Biochemist: The target is a PilZ domain-containing protein from Alphaproteobacteria: MFANRRQSERRACRNVAKIQMGTGSLPRDCMITDISSGGVKVIAEYLEIPEEFTIILSSGGPRQCRLAWRIGHEFGAQFVD

The starting minibinder is: QEEAKRLIHDALEDALREEGGEGRVSFRFDSSAAAALKQIARRNPRRSDDFYRRLFKLLLRRKRERGQRTITERDVRAAAAEVEAQQ

Backbone model:
């Protein structure tokens, strides 16, 4: 259902996505655990995350991101596109 | 465990909104800092979101003043000790 802005700005989820970390690098698998109009929370093991990168959403296509924070294998990023 | 992690992440994001404003500054916890956060959470599972919010606001303010973006164990423990002293 369209439980839009009324229910939550931020939505918990477990969506597989791809992360592209540089021109010419292969997209890598990651898991989105929270998403909102402004950003995402992501789990990606064993990745060196740059300051800027692209998240390729299965339904929404590519989104340009800027890293906000990282703790261990989890990080939060802002959409900047 | 999941509750503590959620509290920590939510508090960090809140602090970034208040202290970061600019939106172009990221903060990375090195492995020692991440371990220290886990230990702090384990030692007192009943810590409130207010404790973590105060912790991260203090951490981010100090790092910004120094022009630094990597958070170490020493940073985490010093800030945690100060927040605990205020309570």
């Amino acid at each position: 259902m369209f439980a839009n802005r009324r229910q939550s700005e931020r939505r918990a989820c477990r969506n597989v996505a791809k992360i592209q970390m540089g021109t010419g690098s292969l997209p890598r698998d990651c898991m989105i655990t929270d998403i909102s109009s402004g950003g995402v929370k992501v789990i990606a093991e064993y990745l060196e995350i740059p300051e800027e990168f692209t998240i390729i959403l299965s339904s929404g296509g590519p989104r340009q991101c800027r890293l906000a924070w990282r703790i261990g294998h989890e990080f939060g990023a802002q959409f900047v596109d | 465990q999941e509750e503590a992690k959620r509290l920590i992440h939510d508090a960090l994001e809140d602090a970034l909104r208040e202290e970061g404003g600019e939106g172009r500054v990221s903060f990375r916890f090195d492995s020692s800092a991440a371990a220290a956060l886990k230990q702090i959470a384990r030692r007192n599972p009943r810590r409130s979101d207010d404790f973590y919010r105060r912790l991260f606001k203090l951490l981010l303010r100090r790092k910004r003043e120094r022009g630094q973006r990597t958070i170490t164990e020493r940073d985490v423990r010093a800030a945690a000790a100060e927040v605990e002293a205020q309570q």

Structural biologist: All structures and binding changes here are computed by a model, not measured.

Biochemist: If the binder adopts His9Glu + Glu13Tyr + Arg28Tyr, is that worth keeping?

Structural biologist: No, predicted binding declines sharply. In the starting design, our template, helical His9 hydrogen-bonds to target Lys41, Glu13 pairs with target Arg10, and strand residue Arg28 pairs with target Glu51. The variant cannot be placed reliably, so its contacts are unknown.

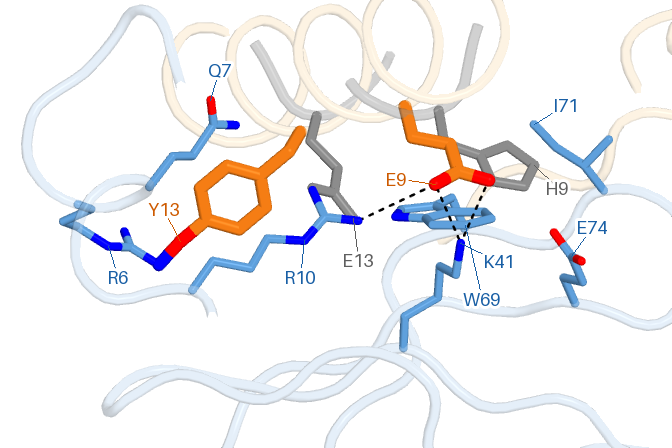
His9Glu + Glu13Tyr near target Arg10, Lys41 and Trp69, with old side chains gray, new ones orange and target residues blue. Each close-up shows one of several predicted models, with close polar atoms joined by dashes; a bond that most other predictions lack is treated as absent in the text.

Biochemist: With Ile8Trp + Ser26Arg + Phe27Ile, does binding get stronger?

Structural biologist: No, it is predicted to weaken greatly, with no dependable pose. The template's Ile8 only grazes target Ile71, but Ser26 hydrogen-bonds to target Glu51, and Phe27 pairs its backbone with target Ala68 and Arg70. The substitutions may disturb that strand pairing.

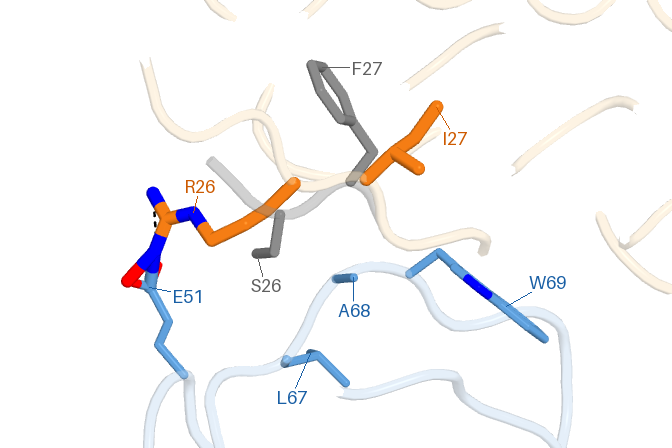
Ser26Arg + Phe27Ile near target Glu51, Ala68 and Trp69.

Biochemist: Judge Leu12Pro + Leu16Phe + Arg28Leu: does binding drop?

Structural biologist: Yes, steeply in the prediction, and the placement is uncertain. Both original leucines rest against target Trp69. Proline tends to break helices, and leucine cannot reproduce Arg28's polar bonds, so there are several plausible causes.

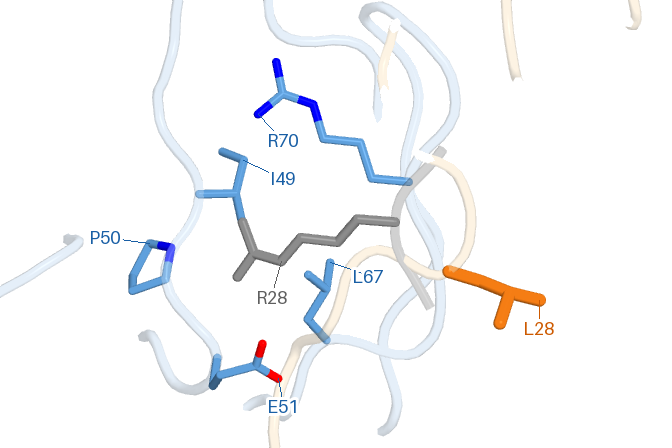
Arg28Leu overlaid on the template's pose, near target Ile49, Glu51 and Leu67.

Biochemist: Does Phe27Glu + Phe29Tyr + Leu37Lys bind weaker than the template, or stronger?

Structural biologist: Much weaker, the model predicts, and no clear pose emerges. Binder Phe29 and Leu37, the latter on the second helix, normally cover target Ile71. Adding charged and polar groups around this hydrophobic patch is probably costly.

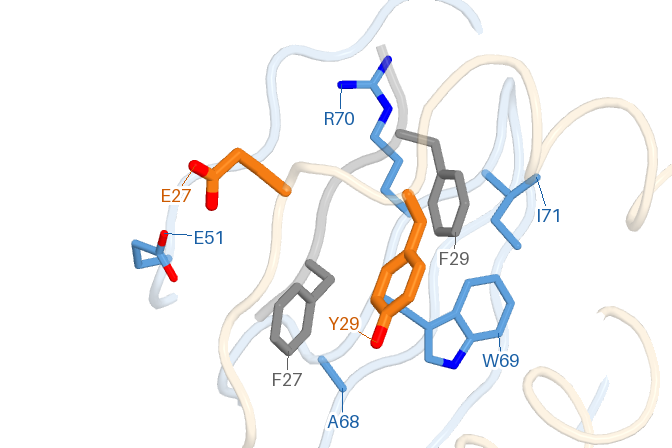
Phe29Tyr + Phe27Glu near target Trp69, Arg70 and Ile71.

Biochemist: Is His9Asp + Glu13Arg + Leu37Lys a tighter or a looser binder?

Structural biologist: Far looser, by prediction. Reversing Glu13's charge could turn attraction to target Arg10 into repulsion, though without a trustworthy pose that remains an inference.

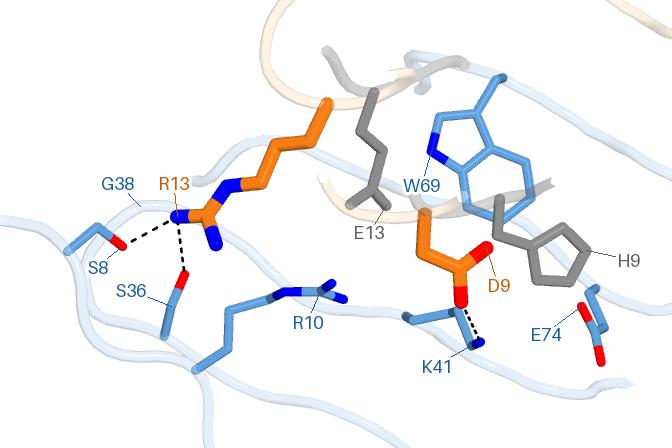
Glu13Arg + His9Asp near target Arg10, Lys41 and Glu74.

Biochemist: Is Asp10Glu + Arg28Lys + Ala34Ser worth adopting?

Structural biologist: Not especially; predicted binding barely changes, and the template stays. Binder Glu10 keeps the salt bridge to target Arg10, and Ser34, like alanine, only brushes the target. Lys28 retains the hydrogen bond to target Ile49's backbone but loses Glu51 and Leu67, while binder Leu37 leaves target Ile71. Those lost contacts seem dispensable here.

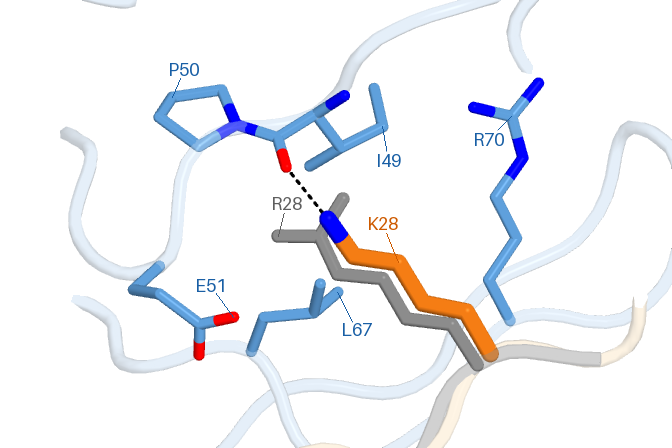
Arg28Lys near target Ile49, Glu51 and Leu67.

Biochemist: Does Glu13Ile + Arg24Met + Arg28Asp strengthen binding?

Structural biologist: No, it is expected to weaken severely, with no settled pose. Replacing loop residue Arg24 removes a positive charge beside target Arg66. However, Ile13 cannot form a salt bridge, and Asp28 could repel target Glu51.

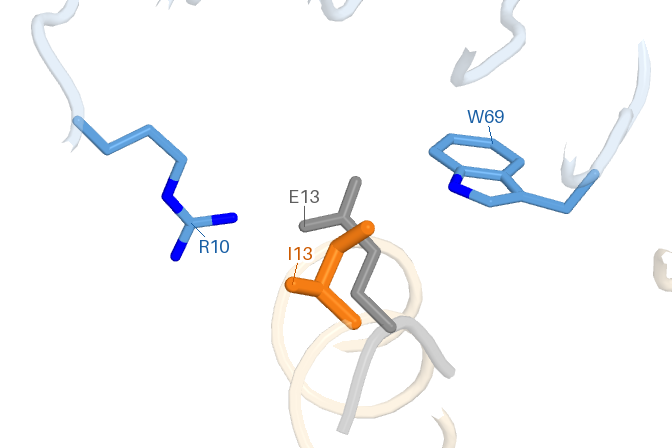
Glu13Ile overlaid on the template's pose, near target Arg10 and Trp69.

Biochemist: Does binding drop with Lys5Arg + His9Ser + Arg17Glu?

Structural biologist: No, predicted binding climbs, and this becomes the template. Arg5 lies against target Glu74, where lysine made a salt bridge. The smaller Ser9 keeps the hydrogen bond to target Lys41 and adds one to Glu74. Glu17 meets target Arg6, whereas arginine had no stable partner. The pose shifts, pairing binder Arg6 with target Asp34 and binder Asp10 with target Lys41. Better charge matching along the first helix may explain the shared gain.

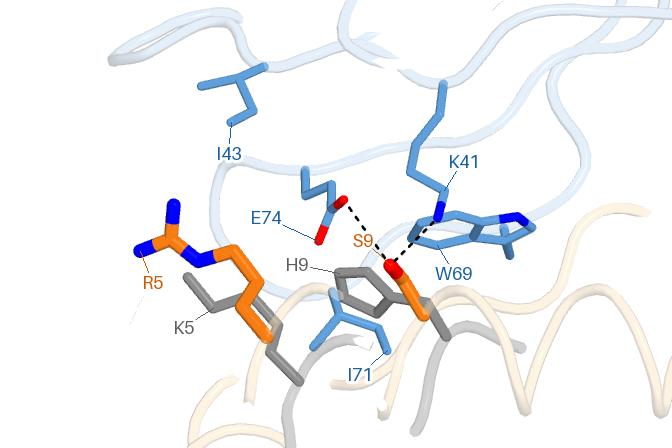
His9Ser + Lys5Arg near target Lys41, Trp69 and Glu74.

Biochemist: Is Leu12Ile + Glu18Asp + Ser26Pro weaker or stronger than this template?

Structural biologist: Much weaker, the model suggests. Ile12 still touches target Trp69 and Ile71, and position 18 has no steady contact either way. Pro26 lacks serine's hydroxyl and loses the hydrogen bond to target Glu51, and binder Arg28's bridge to that glutamate goes too. Leaving it without those partners may contribute.

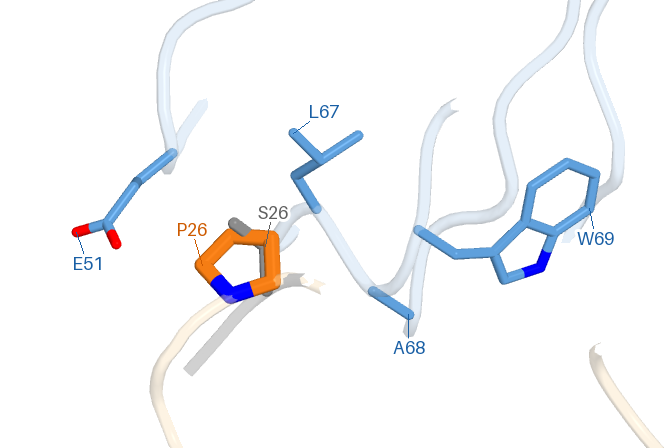
Ser26Pro near target Glu51, Leu67 and Ala68.

Biochemist: Is Asp10Ser + Glu13Trp + Arg24Gln tighter or looser?

Structural biologist: Looser, in the prediction. Ser10 gives up the bridge to target Lys41, and Gln24 only skims target Arg66. Trp13 lies against target Arg10, Asp34, Gly39 and Val40, but loses glutamate's salt bridge and its hydrogen bond to Trp69. The pose shifts, and the new packing apparently fails to compensate.

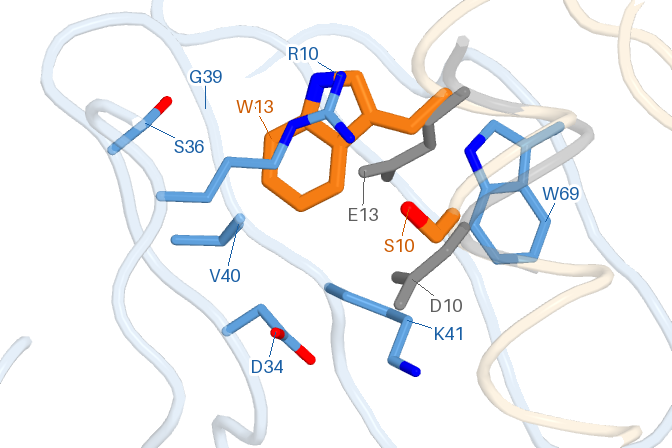
Glu13Trp + Asp10Ser near target Arg10, Asp34, Lys41 and Trp69.

Biochemist: Is Arg6His + Leu16Phe + Arg24Tyr worth keeping?

Structural biologist: No, computed binding declines heavily. Tyr24 settles against target Arg66, but His6 loses the bridge to target Asp34, and Phe16 meets target Ala68 instead of Trp69. Binder Glu13 also loses its hydrogen bond to Trp69, suggesting a poorer fit for the helix.

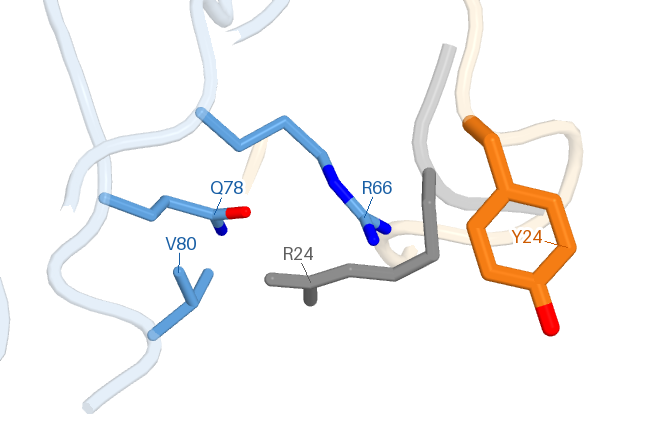
Arg24Tyr near target Arg66, Gln78 and Val80.

Biochemist: Does binding get stronger with Arg5Gln + Glu13His + Phe27Met?

Structural biologist: No, the model has it weakening greatly. Gln5 hydrogen-bonds to target Glu74, and Met27 preserves the backbone pairing. His13, however, touches target Arg6 in place of glutamate's bonds to Arg10 and Trp69. That is the clearest loss, though this trial cannot isolate it.

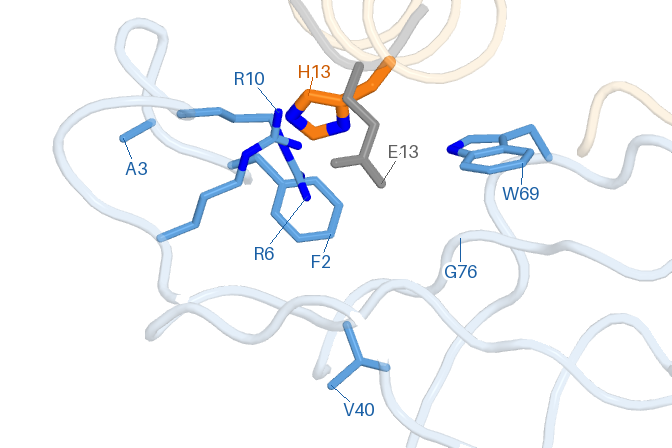
Glu13His near target Arg6, Arg10 and Trp69.

Biochemist: Judge Asp10Glu + Leu37Ile + Arg69Asn: does binding drop?

Structural biologist: Yes, a large drop is predicted. Glu10 trades target Lys41 for Arg10, which binder Asp14 stops bridging. Ile37 loses target Ile71, and the binder's loop residue 69 loses its bridge to target Glu51. Asp10Glu appeared earlier without a penalty, so the context or the accompanying substitutions probably matter.

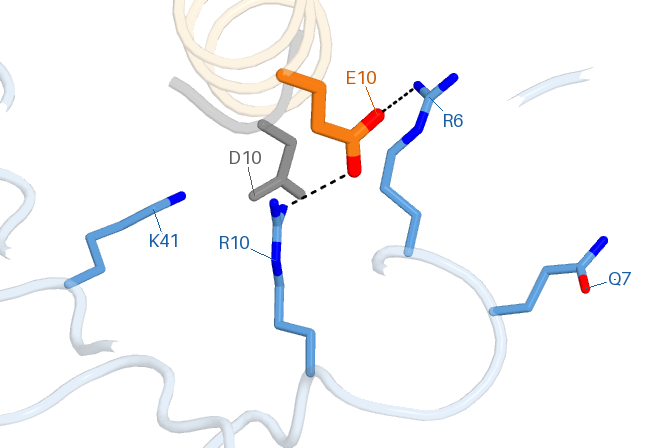
Asp10Glu near target Arg10 and Lys41.

Biochemist: Does Glu13Asn + Ser26Tyr + Phe29Arg bind weaker or stronger?

Structural biologist: Far weaker, according to the model, which finds no convincing pose. Asn13 removes the charge facing target Arg10, Tyr26 adds bulk beside target Glu51, and Arg29 brings charge to hydrophobic target Ile71. Any of these could hurt.

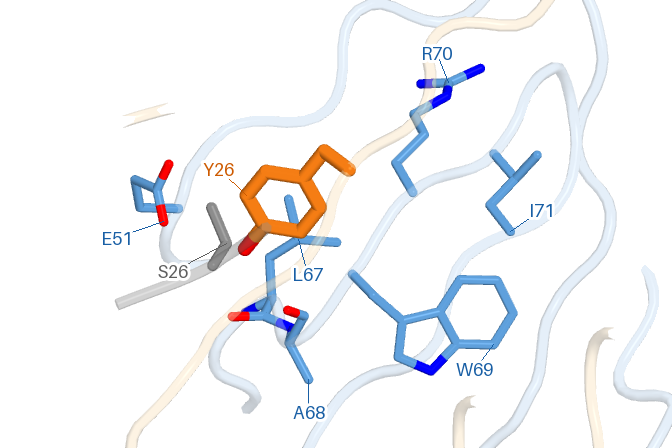
Ser26Tyr overlaid on the template's pose, near target Glu51, Leu67 and Ala68.

Biochemist: Is Glu13Gln + Glu17Ala + Phe29Ile tighter or looser?

Structural biologist: Looser, by prediction. Ile29 keeps the backbone pairing and the contact with target Ile71. Gln13 still hydrogen-bonds to target Trp69 but has no bridge to Arg10, and Ala17 leaves target Arg6 as the pose shifts. This suggests that negative charge matters beside those arginines.

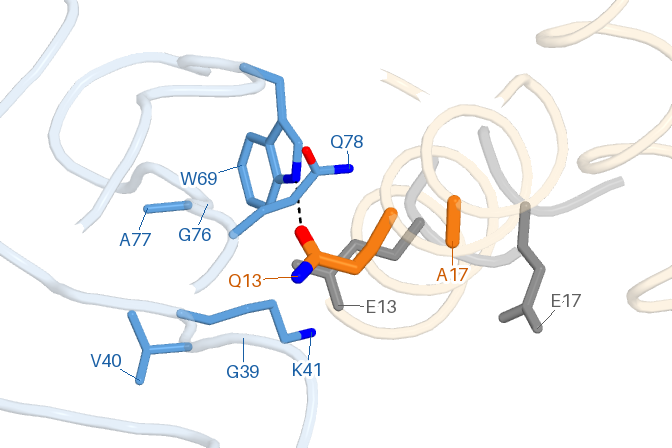
Glu13Gln + Glu17Ala near target Trp69 and Gln78.

Biochemist: Is Gly21Leu + Glu22Phe + Ala34Arg worth adopting?

Structural biologist: Yes, predicted binding improves, making this the template. Loop residues 21 and 22 previously had no steady contacts. Leu21 still has none, but Phe22 nestles against target Arg6, Ala68, Ala77 and Gln78. On the second helix, Arg34 lies along target Ile71 and Gly72, which alanine only grazed, while binder Leu37 loses Ile71. The extra buried surface plausibly helps, though no substitution is tested alone.

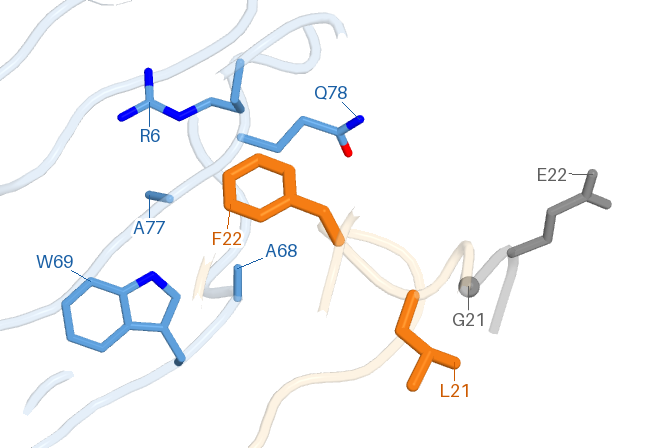
Glu22Phe + Gly21Leu, with the old binder overlaid on the new pose, near target Arg6, Ala68, Ala77 and Gln78.

Biochemist: Does Leu12Ile + Ser26Pro + Ala78Ser strengthen binding?

Structural biologist: No, it is expected to weaken greatly. Binder position 78 makes no stable contact either way. Ile12 keeps target Trp69 but loses Ile71. With Pro26, the bonds from binder positions 26 and 28 to target Glu51 again disappear, echoing the earlier trial containing both substitutions.

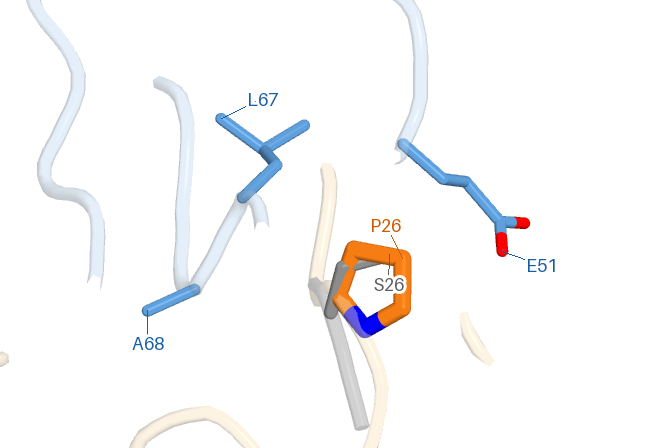
Ser26Pro near target Glu51, Leu67 and Ala68.

Biochemist: Does binding drop with Leu12Ile + Glu13Ser + Glu84Ala?

Structural biologist: Yes, sharply in the prediction. Binder position 84 stays out of contact, and Ile12 again misses target Ile71. Ser13 keeps a hydrogen bond to target Trp69 but loses glutamate's bridges to Arg6 and Arg10. Both packing and charge pairing appear to suffer.

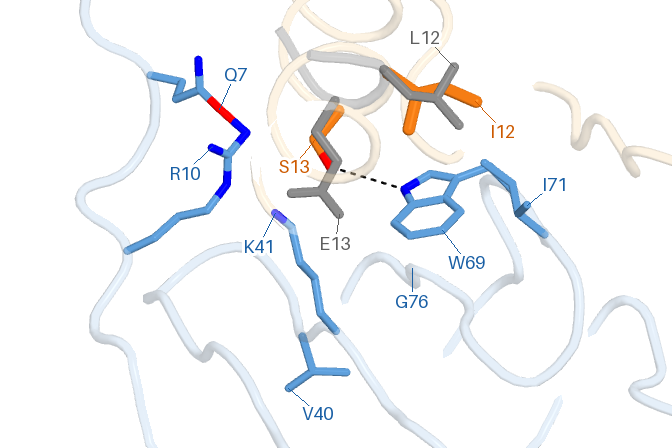
Glu13Ser + Leu12Ile near target Arg10, Trp69 and Ile71.

Biochemist: Which design comes out best overall?

Structural biologist: The one carrying Lys5Arg + His9Ser + Arg17Glu + Gly21Leu + Glu22Phe + Ala34Arg, which has a confidently modelled interface and is predicted to bind better than the start: QEEARRLISDALEDALEEEGLFGRVSFRFDSSARAALKQIARRNPRRSDDFYRRLFKLLLRRKRERGQRTITERDVRAAAAEVEAQQ

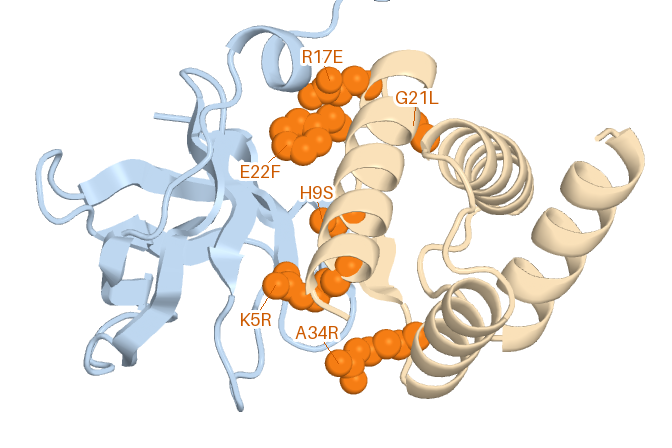
The final complex, with the target pale blue, the binder pale orange and side chains that differ from the start as orange spheres.

Biochemist: What does this target want from a binder?

Structural biologist: The predictions favor a helix and a strand that together cover target Trp69 and Ile71. Binder positions 27 and 29 pair their backbones with target Ala68 and Arg70, and do best here as phenylalanines. Leu12 and Leu16 supply hydrophobic packing, which Phe22 and the long Arg34 side chain extend.

Around that core, they favor matched polar groups on the binder: Glu13 and Glu17 toward target Arg6 and Arg10, Arg5 toward Glu74, Arg6 toward Asp34, and Asp10 toward Lys41. Small hydroxyl side chains suit position 9, by target Lys41 and Glu74, and position 26, by Glu51. Position 28 seems to prefer a long, positive side chain.

They argue against replacing binder Glu13, Leu12 or Ser26, even with something as similar as isoleucine for leucine, and against charges at positions 27 and 29. Every such variant fares worse, although each carries other substitutions too, so these preferences remain inferences.